# Nanobody design against a Rhizobiaceae DUF982 protein

The target was a DUF982 domain-containing protein from Rhizobiaceae, or possibly one domain of it. Its site was a mostly helical surface, with hydrophobic and acidic side chains, running into the C-terminal loop.

Target sequence: MSIEWKNSVSVRIGTGHAEMIKGPVEAFDALNNRWPAEHGALYVEAKSQCSDAVARGSADEGARNAFIDAAVEATLLA

Starting nanobody: QVQLVETGGGLVQAGGSLRLSCAASGSLDNIFVMGWFRQAPGKEREFVATIFWGSGSTYYADSVKGRFTISRDNGKNMVYLQMHSLKPEDTAIYYCAAGRDYKSIKTEANLYWGQGTQVTVSS

The two are predicted to dock like this:
Amino acid sequence: MSIEWKNSVSVRIGTGHAEMIKGPVEAFDALNNRWPAEHGALYVEAKSQCSDAVARGSADEGARNAFIDAAVEATLLA
Amino acid sequence: QVQLVETGGGLVQAGGSLRLSCAASGSLDNIFVMGWFRQAPGKEREFVATIFWGSGSTYYADSVKGRFTISRDNGKNMVYLQMHSLKPEDTAIYYCAAGRDYKSIKTEANLYWGQGTQVTVSS
């Protein structure tokens, strides 16, 4: 069972439908493998915090906040 | 509908300090960034600072780094601009802005704007 945030984050990456990111594992996968190529400072911070949350096995609402900011930076909130 | 009201402007001596406040009200569900812009007479409006509503991360214009601090109070939907070491060049109307994403800040499009508050720095 994966570690999940209390509330998911809805994002649209590329041209597909909005998807709900439920926790730091899914968030790190999105950041690392599917994010737009232009990476700002908030992308870097979100990767670090989500990676740390995964390593600790913790949902970590701070990582969720960092992921939201990365999505806001990249215009990906759906 | 979002409404932004700036307060805290005024006249201050060079080297002085001033704190601007922006109260946001209305339907804030889609507001994820807020920031400050300024416009001096005869000049184009320029970016000053922005704050991201998630973690409180910030970006600043180079001209104000180290002198200005943007901050927020999520419980009261308030954004602040603390200004130190003010210079006559900082004289402008300061505008609070709010939007959905950072692209809106960078392009100055799709933002809600306050009416502005005057800051005058005398030598």

All structures and binding outcomes here were computed, not measured. Residues are numbered sequentially along each chain, without an antibody numbering scheme. Each mutant changed one nanobody residue in the running best, initially the starting design, and was compared with it.

Mutant 1. Methionine went in place of Phe32, in CDR1, whose ring lay against the target's Val72 and Leu77. The complex was predicted to be much less stable. No reliable binding pose emerged, but a flexible chain may have been a poor substitute for a flat ring on this hydrophobic patch.

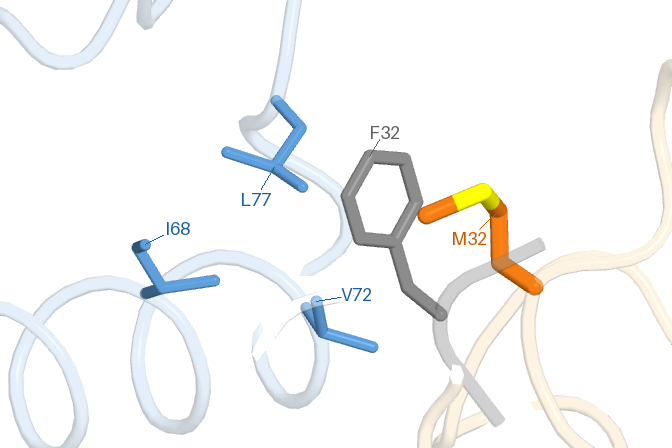
Methionine in place of Phe32 near Ile68, Val72 and Leu77, with the old side chain gray, the new one orange and target residues blue. In every panel, a dashed line is a polar contact in that particular model; the text counts only contacts that most of the models share.

Mutant 2. Tyrosine in place of Phe32 added a hydroxyl to the same ring. Predicted binding was about the same, and phenylalanine stayed. Tyrosine touched the target's Ile68 as well as Val72 and Leu77, suggesting that the retained ring preserved the fit.

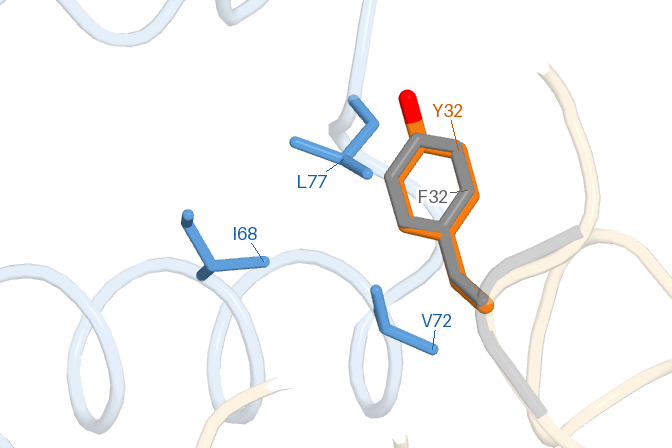
Tyrosine in place of Phe32, with the target's Ile68, Val72 and Leu77.

Mutant 3. Glutamine was put in place of Lys103, a CDR3 residue that only grazed the target's Thr75. Computed binding moved little in either direction, so lysine was kept. Glutamine grazed Thr75 too, and the positive charge appeared dispensable.

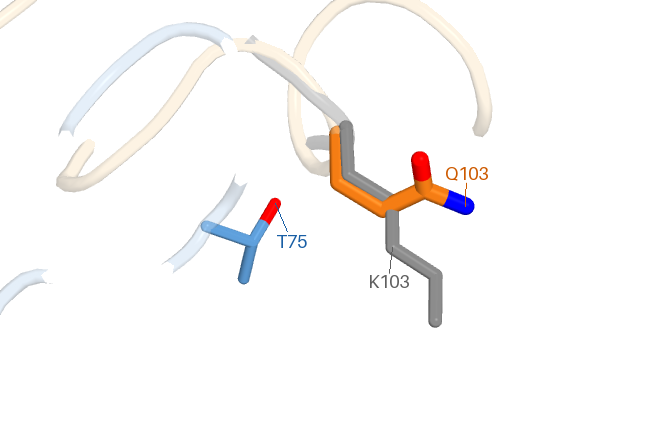
Glutamine in place of Lys103, with the target's Thr75.

Mutant 4. Aspartate in place of Lys103 reversed the charge beside the target's Thr75. The target was predicted to be bound worse than by the running best. Aspartate made fuller contact with Thr75, but its negative charge may have been unwelcome near an already acidic surface.

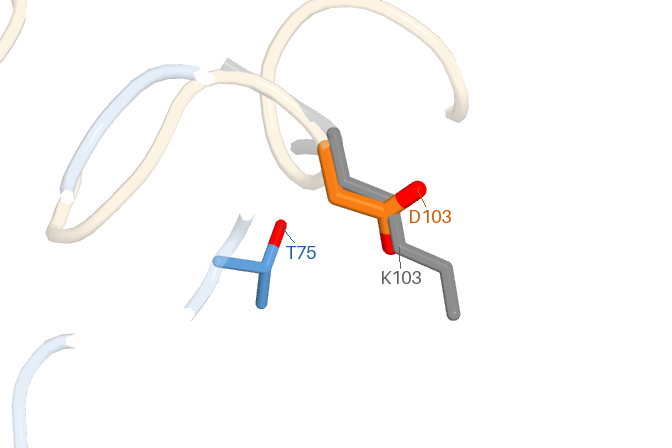
Aspartate in place of Lys103, with the target's Thr75.

Mutant 5. Arginine went in place of Tyr59, in CDR2, which hydrogen-bonded to the target's Glu73. The mutation boosted predicted affinity and was carried forward in a new running best. Arginine formed a salt bridge with Glu73. Elsewhere, the binder's Phe32 gained contact with Ile68, while its Ser57 lost contact with Leu42. The benefit could have come from charge pairing, or from a flexible chain letting the interface settle differently.

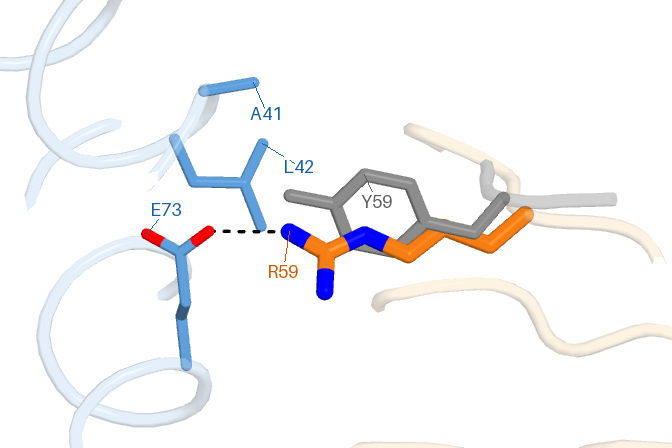
Arginine in place of Tyr59, with the target's Ala41, Leu42 and Glu73.

Mutant 6. Isoleucine was tried in place of Lys103, which now rested against the target's Thr75. The predicted effect was much weaker binding. Isoleucine kept that contact, so the contacts did not explain the drop. A hydrophobic chain branched close to the backbone may have suited the loop poorly.

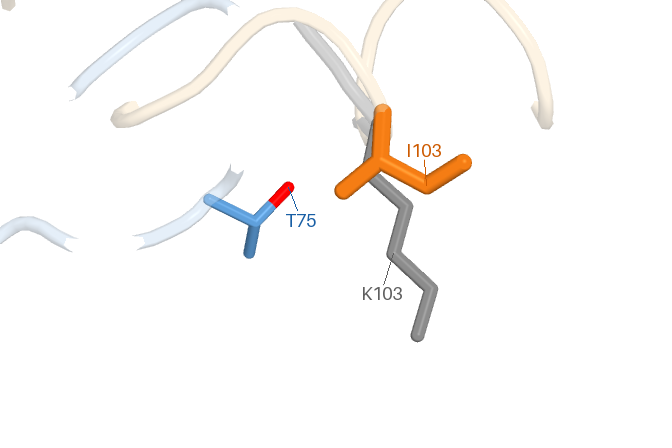
Isoleucine in place of Lys103, with the target's Thr75.

Mutant 7. Arginine went in place of Tyr102, in CDR3, whose backbone hydrogen-bonded to that of the target's Val72. The modelled complex was far less stable. Arginine retained this bond, lay against Glu73 and formed a salt bridge with it. These added contacts left the result unexplained, although the ring may have supported the shape of CDR3.

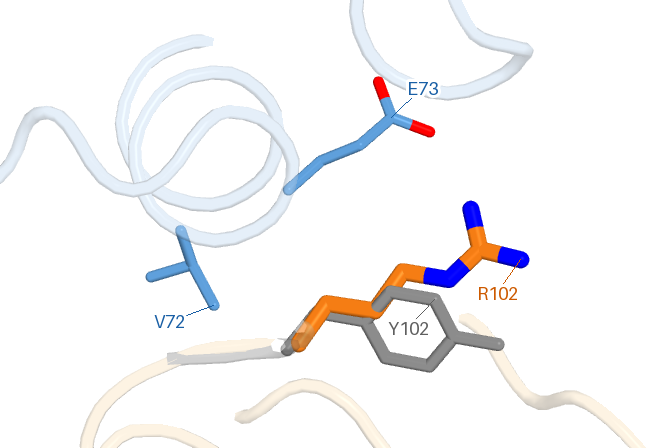
Arginine in place of Tyr102, with the target's Val72 and Glu73.

Mutant 8. Arginine in place of Lys103 preserved the positive charge against the target's Thr75. Binding was predicted to be weaker. The Thr75 contact persisted, so the cause was unclear, but the broader guanidinium tip may have been harder to accommodate.

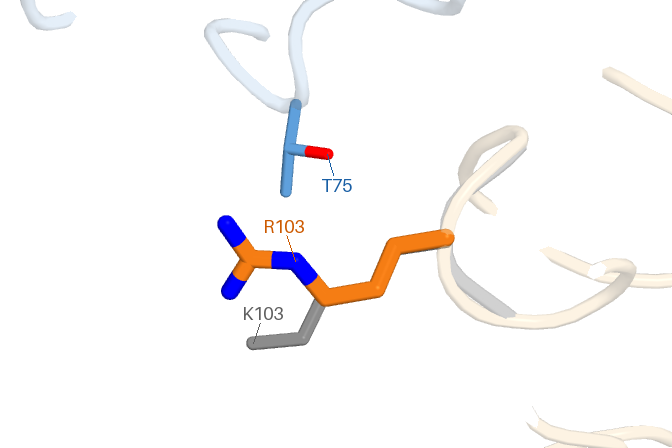
Arginine in place of Lys103, with the target's Thr75.

Mutant 9. Valine was put in place of Arg100, in CDR3, which hydrogen-bonded to the backbone of the target's Leu77 and Ala78. Predicted binding fell sharply. Valine merely brushed Val72. Being short and nonpolar, it could not replace the bonds to the target's tail, which probably accounted for the loss.

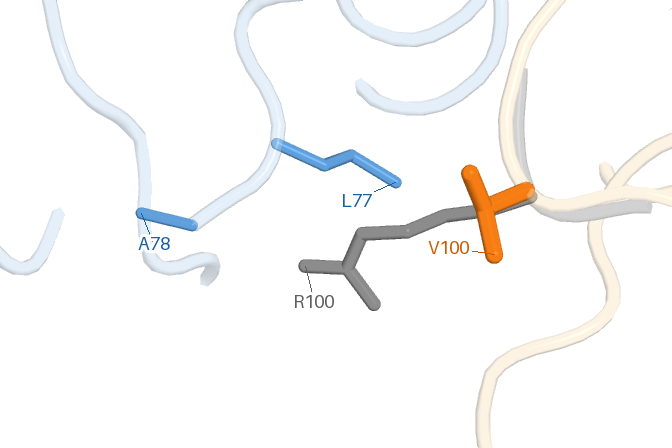
Valine in place of Arg100, with the target's Leu77 and Ala78.

Mutant 10. Tryptophan went in place of Gly54, in CDR2, whose backbone hydrogen-bonded to the target's Asp69. The target was expected to be bound far worse than by the running best. The model could not place the binder with confidence, plausibly because so large a ring had no room against the helix.

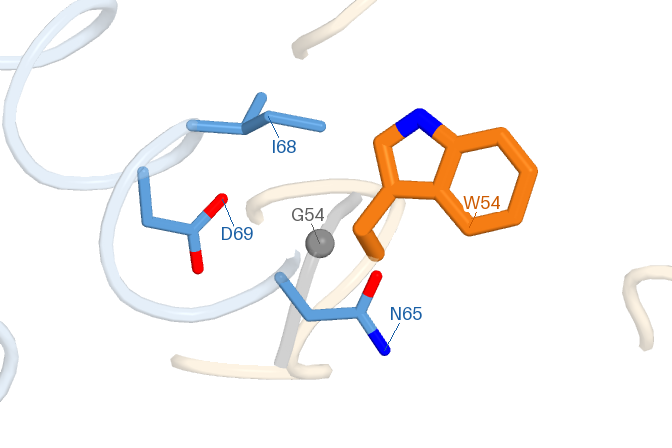
Tryptophan in place of Gly54, with the target's Asn65, Ile68 and Asp69.

Mutant 11. Serine in place of Gly54 put a small polar side chain at the same spot by the target's Asp69. The mutation left predicted affinity roughly unchanged and was not kept. Serine touched Asn65 and Ile68, but the backbone bond to Asp69 disappeared, as did the contact between the binder's Lys103 and Thr75. Gains and losses may have cancelled.

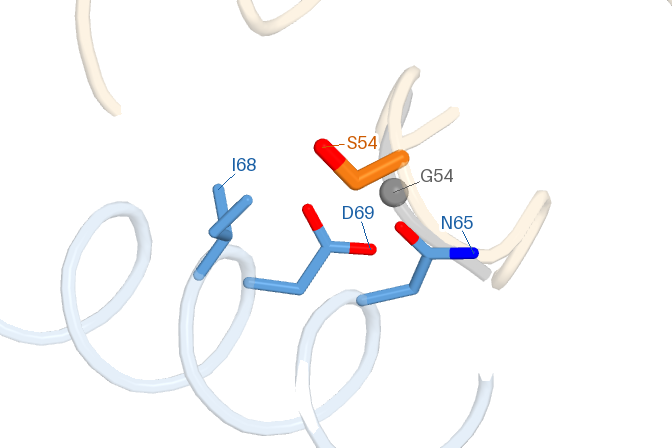
Serine in place of Gly54, with the target's Asn65, Ile68 and Asp69.

Mutant 12. Proline was tried in place of Ser55, in CDR2, which hydrogen-bonded to the target's Asp69 through both backbone and side chain. Binding was predicted to be much weaker, and no dependable pose was found. Proline has neither a backbone NH nor a hydroxyl, so it probably removed both bonds, and it may also have distorted the turn.

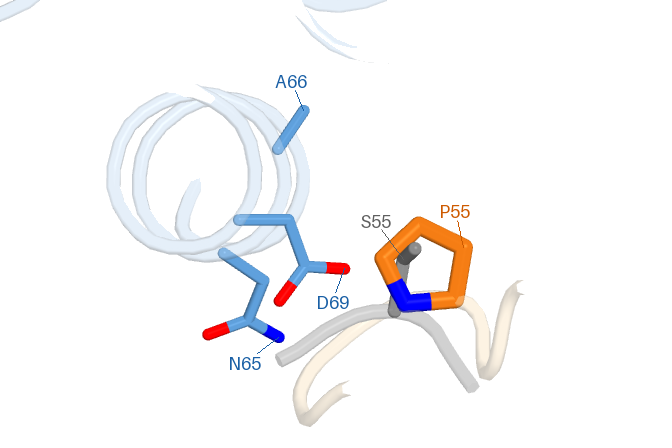
Proline in place of Ser55, with the target's Asn65, Ala66 and Asp69.

Mutant 13. Asparagine went in place of Gly54, the backbone partner of the target's Asp69. The complex was computed to be much less stable. Asparagine touched Asn65, without reaching Ile68 or keeping the Asp69 bond, while the binder's Ser55 gained packing against Asp69. The amide was perhaps too large and polar for this space.

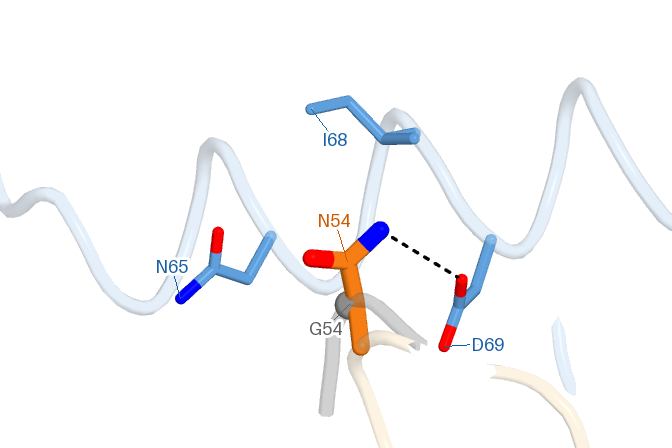
Asparagine in place of Gly54, with the target's Asn65, Ile68 and Asp69.

Mutant 14. Arginine was put in place of Gly56, a CDR2 residue in only glancing contact with the target's Asp69. Modelled binding was weaker. Arginine was equally peripheral and made no salt bridge. The contacts offered no explanation, though the turn may have relied on glycine's backbone freedom.

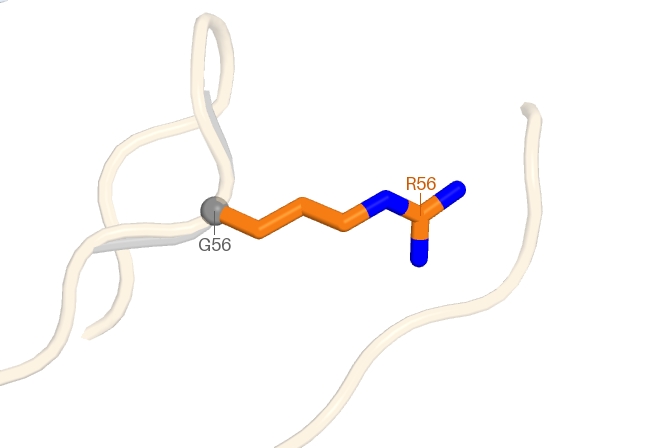
Arginine in place of Gly56, with no target residue close enough to be drawn.

Mutant 15. Leucine went in place of Phe32, which by now covered the target's Ile68, Val72 and Leu77. Predicted binding dropped steeply. Leucine kept Val72 and Leu77 but missed Ile68. Together with the methionine and tyrosine results, this suggested that the patch needed a broad aromatic face, beyond hydrophobicity alone.

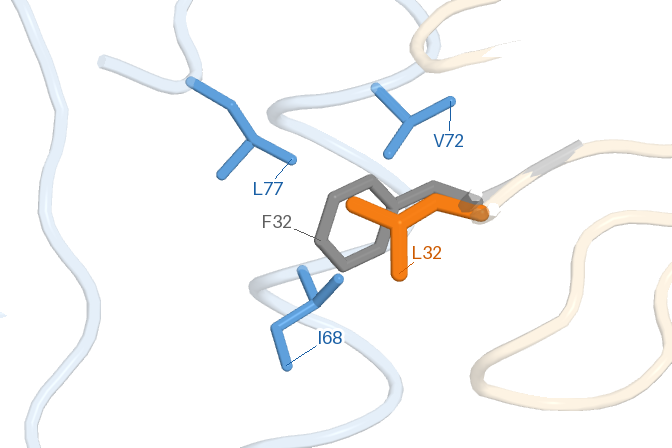
Leucine in place of Phe32, with the target's Ile68, Val72 and Leu77.

Mutant 16. Alanine in place of Gly54 added a methyl group where the backbone bonded to the target's Asp69. The target was predicted to be bound better, and this mutant became the running best. That bond gave way to packing against Asn65 and Ile68. A methyl seemed to fill a small space without the polarity of serine or the bulk of asparagine and tryptophan.

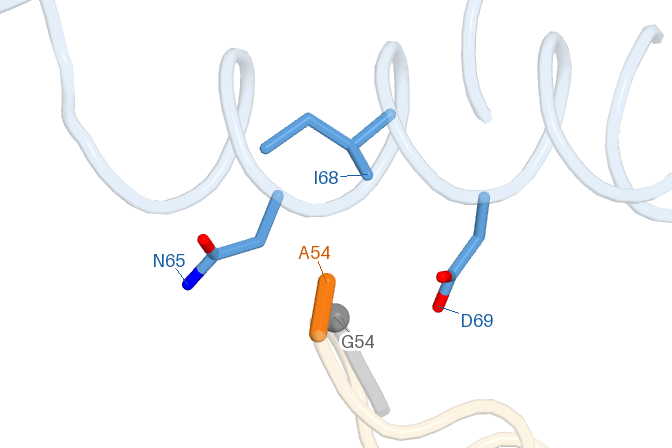
Alanine in place of Gly54, with the target's Asn65, Ile68 and Asp69.

Mutant 17. Tyrosine was tried in place of Phe52, in CDR2, which nestled among the target's Leu42, Asp69, Val72 and Glu73. The mutation badly compromised predicted affinity. The ring's neighbours were unchanged, so they did not reveal why. The hydroxyl may have been crowded, or buried without a hydrogen-bond partner.

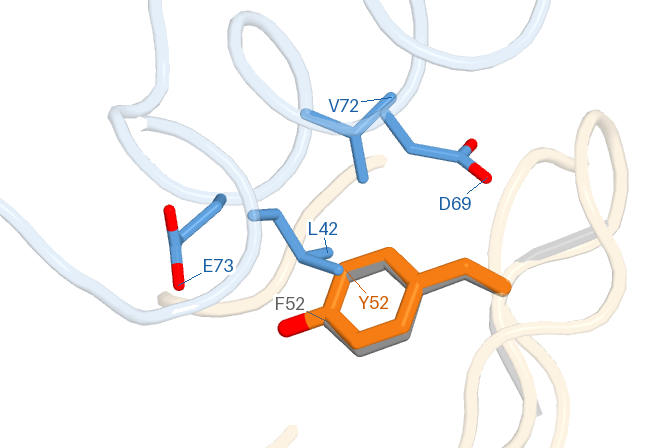
Tyrosine in place of Phe52, with the target's Leu42, Asp69, Val72 and Glu73.

Mutant 18. Methionine in place of Arg59 removed the charge that paired with the target's Glu73. Binding was expected to be neither stronger nor weaker, and arginine stayed. Methionine only skimmed Leu42 and Glu73. The salt bridge therefore looked optional, and the earlier gain may have owed more to exchanging tyrosine for a flexible chain.

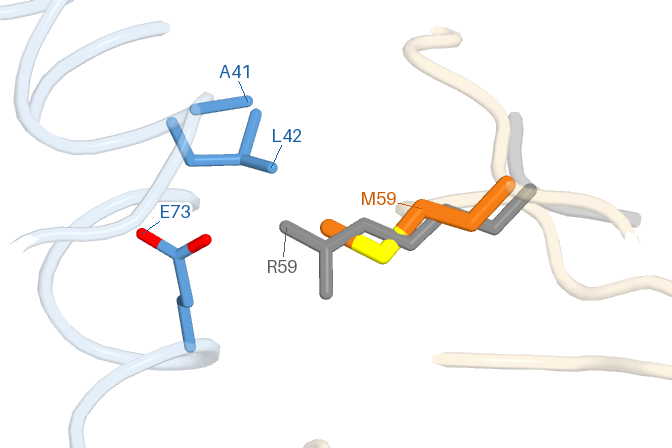
Methionine in place of Arg59, with the target's Ala41, Leu42 and Glu73.

Mutant 19. Lysine went in place of Ser55, which now touched the target's Asn65 besides bonding twice to Asp69. The predicted complex was less stable. Lysine kept the Asn65 contact and the backbone bond, and added hydrogen bonds to Gln49 and the backbone of Gly62. These apparently did not repay the loss of serine's hydroxyl bond to Asp69.

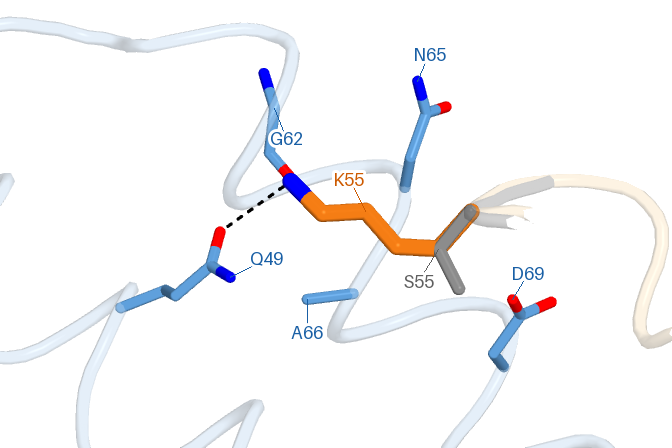
Lysine in place of Ser55, with the target's Gln49, Gly62, Asn65, Ala66 and Asp69.

The best design overall was mutant 16, with arginine in place of Tyr59 and alanine in place of Gly54. Its interface was modelled with confidence, and it was predicted to bind far better than the starting design.

Final nanobody: QVQLVETGGGLVQAGGSLRLSCAASGSLDNIFVMGWFRQAPGKEREFVATIFWASGSTRYADSVKGRFTISRDNGKNMVYLQMHSLKPEDTAIYYCAAGRDYKSIKTEANLYWGQGTQVTVSS

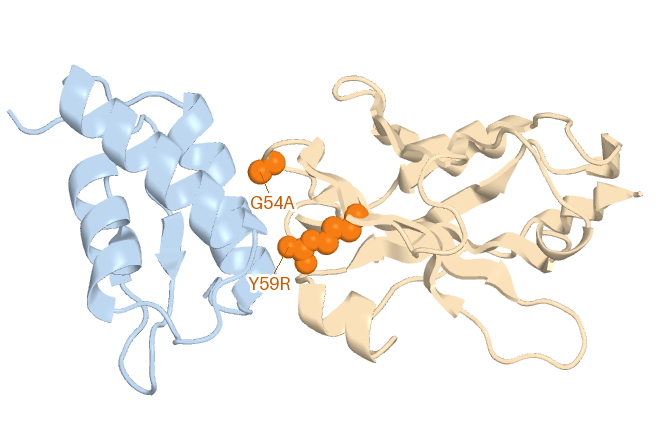
The whole final complex, with the target pale blue, the binder pale orange and the side chains that differ from the start as orange spheres.

For this target, the predictions favored an aromatic ring at binder position 32 over Ile68, Val72 and Leu77, and phenylalanine at 52 between Leu42 and the helix bearing Val72. They favored alanine at 54 against Asn65 and Ile68, serine at 55 bonded to Asp69, and glycine at 56. At 59, arginine and methionine served about equally well beside Glu73. In CDR3, they favored arginine at 100 to hold the target's tail, tyrosine at 102, and lysine or glutamine at 103. The binder's Asp101 also touched Val72 and Thr75, but was never varied.

The predictions argued against aliphatic chains at 32, a hydroxyl on the ring at 52, anything larger than serine at 54, proline or lysine at 55, valine at 100, and aspartate, isoleucine or arginine at 103. Despite the acidic site, adding positive charge at 55, 56 or 102 weakened predicted binding, so close fit appeared to matter more than extra charged or polar contacts.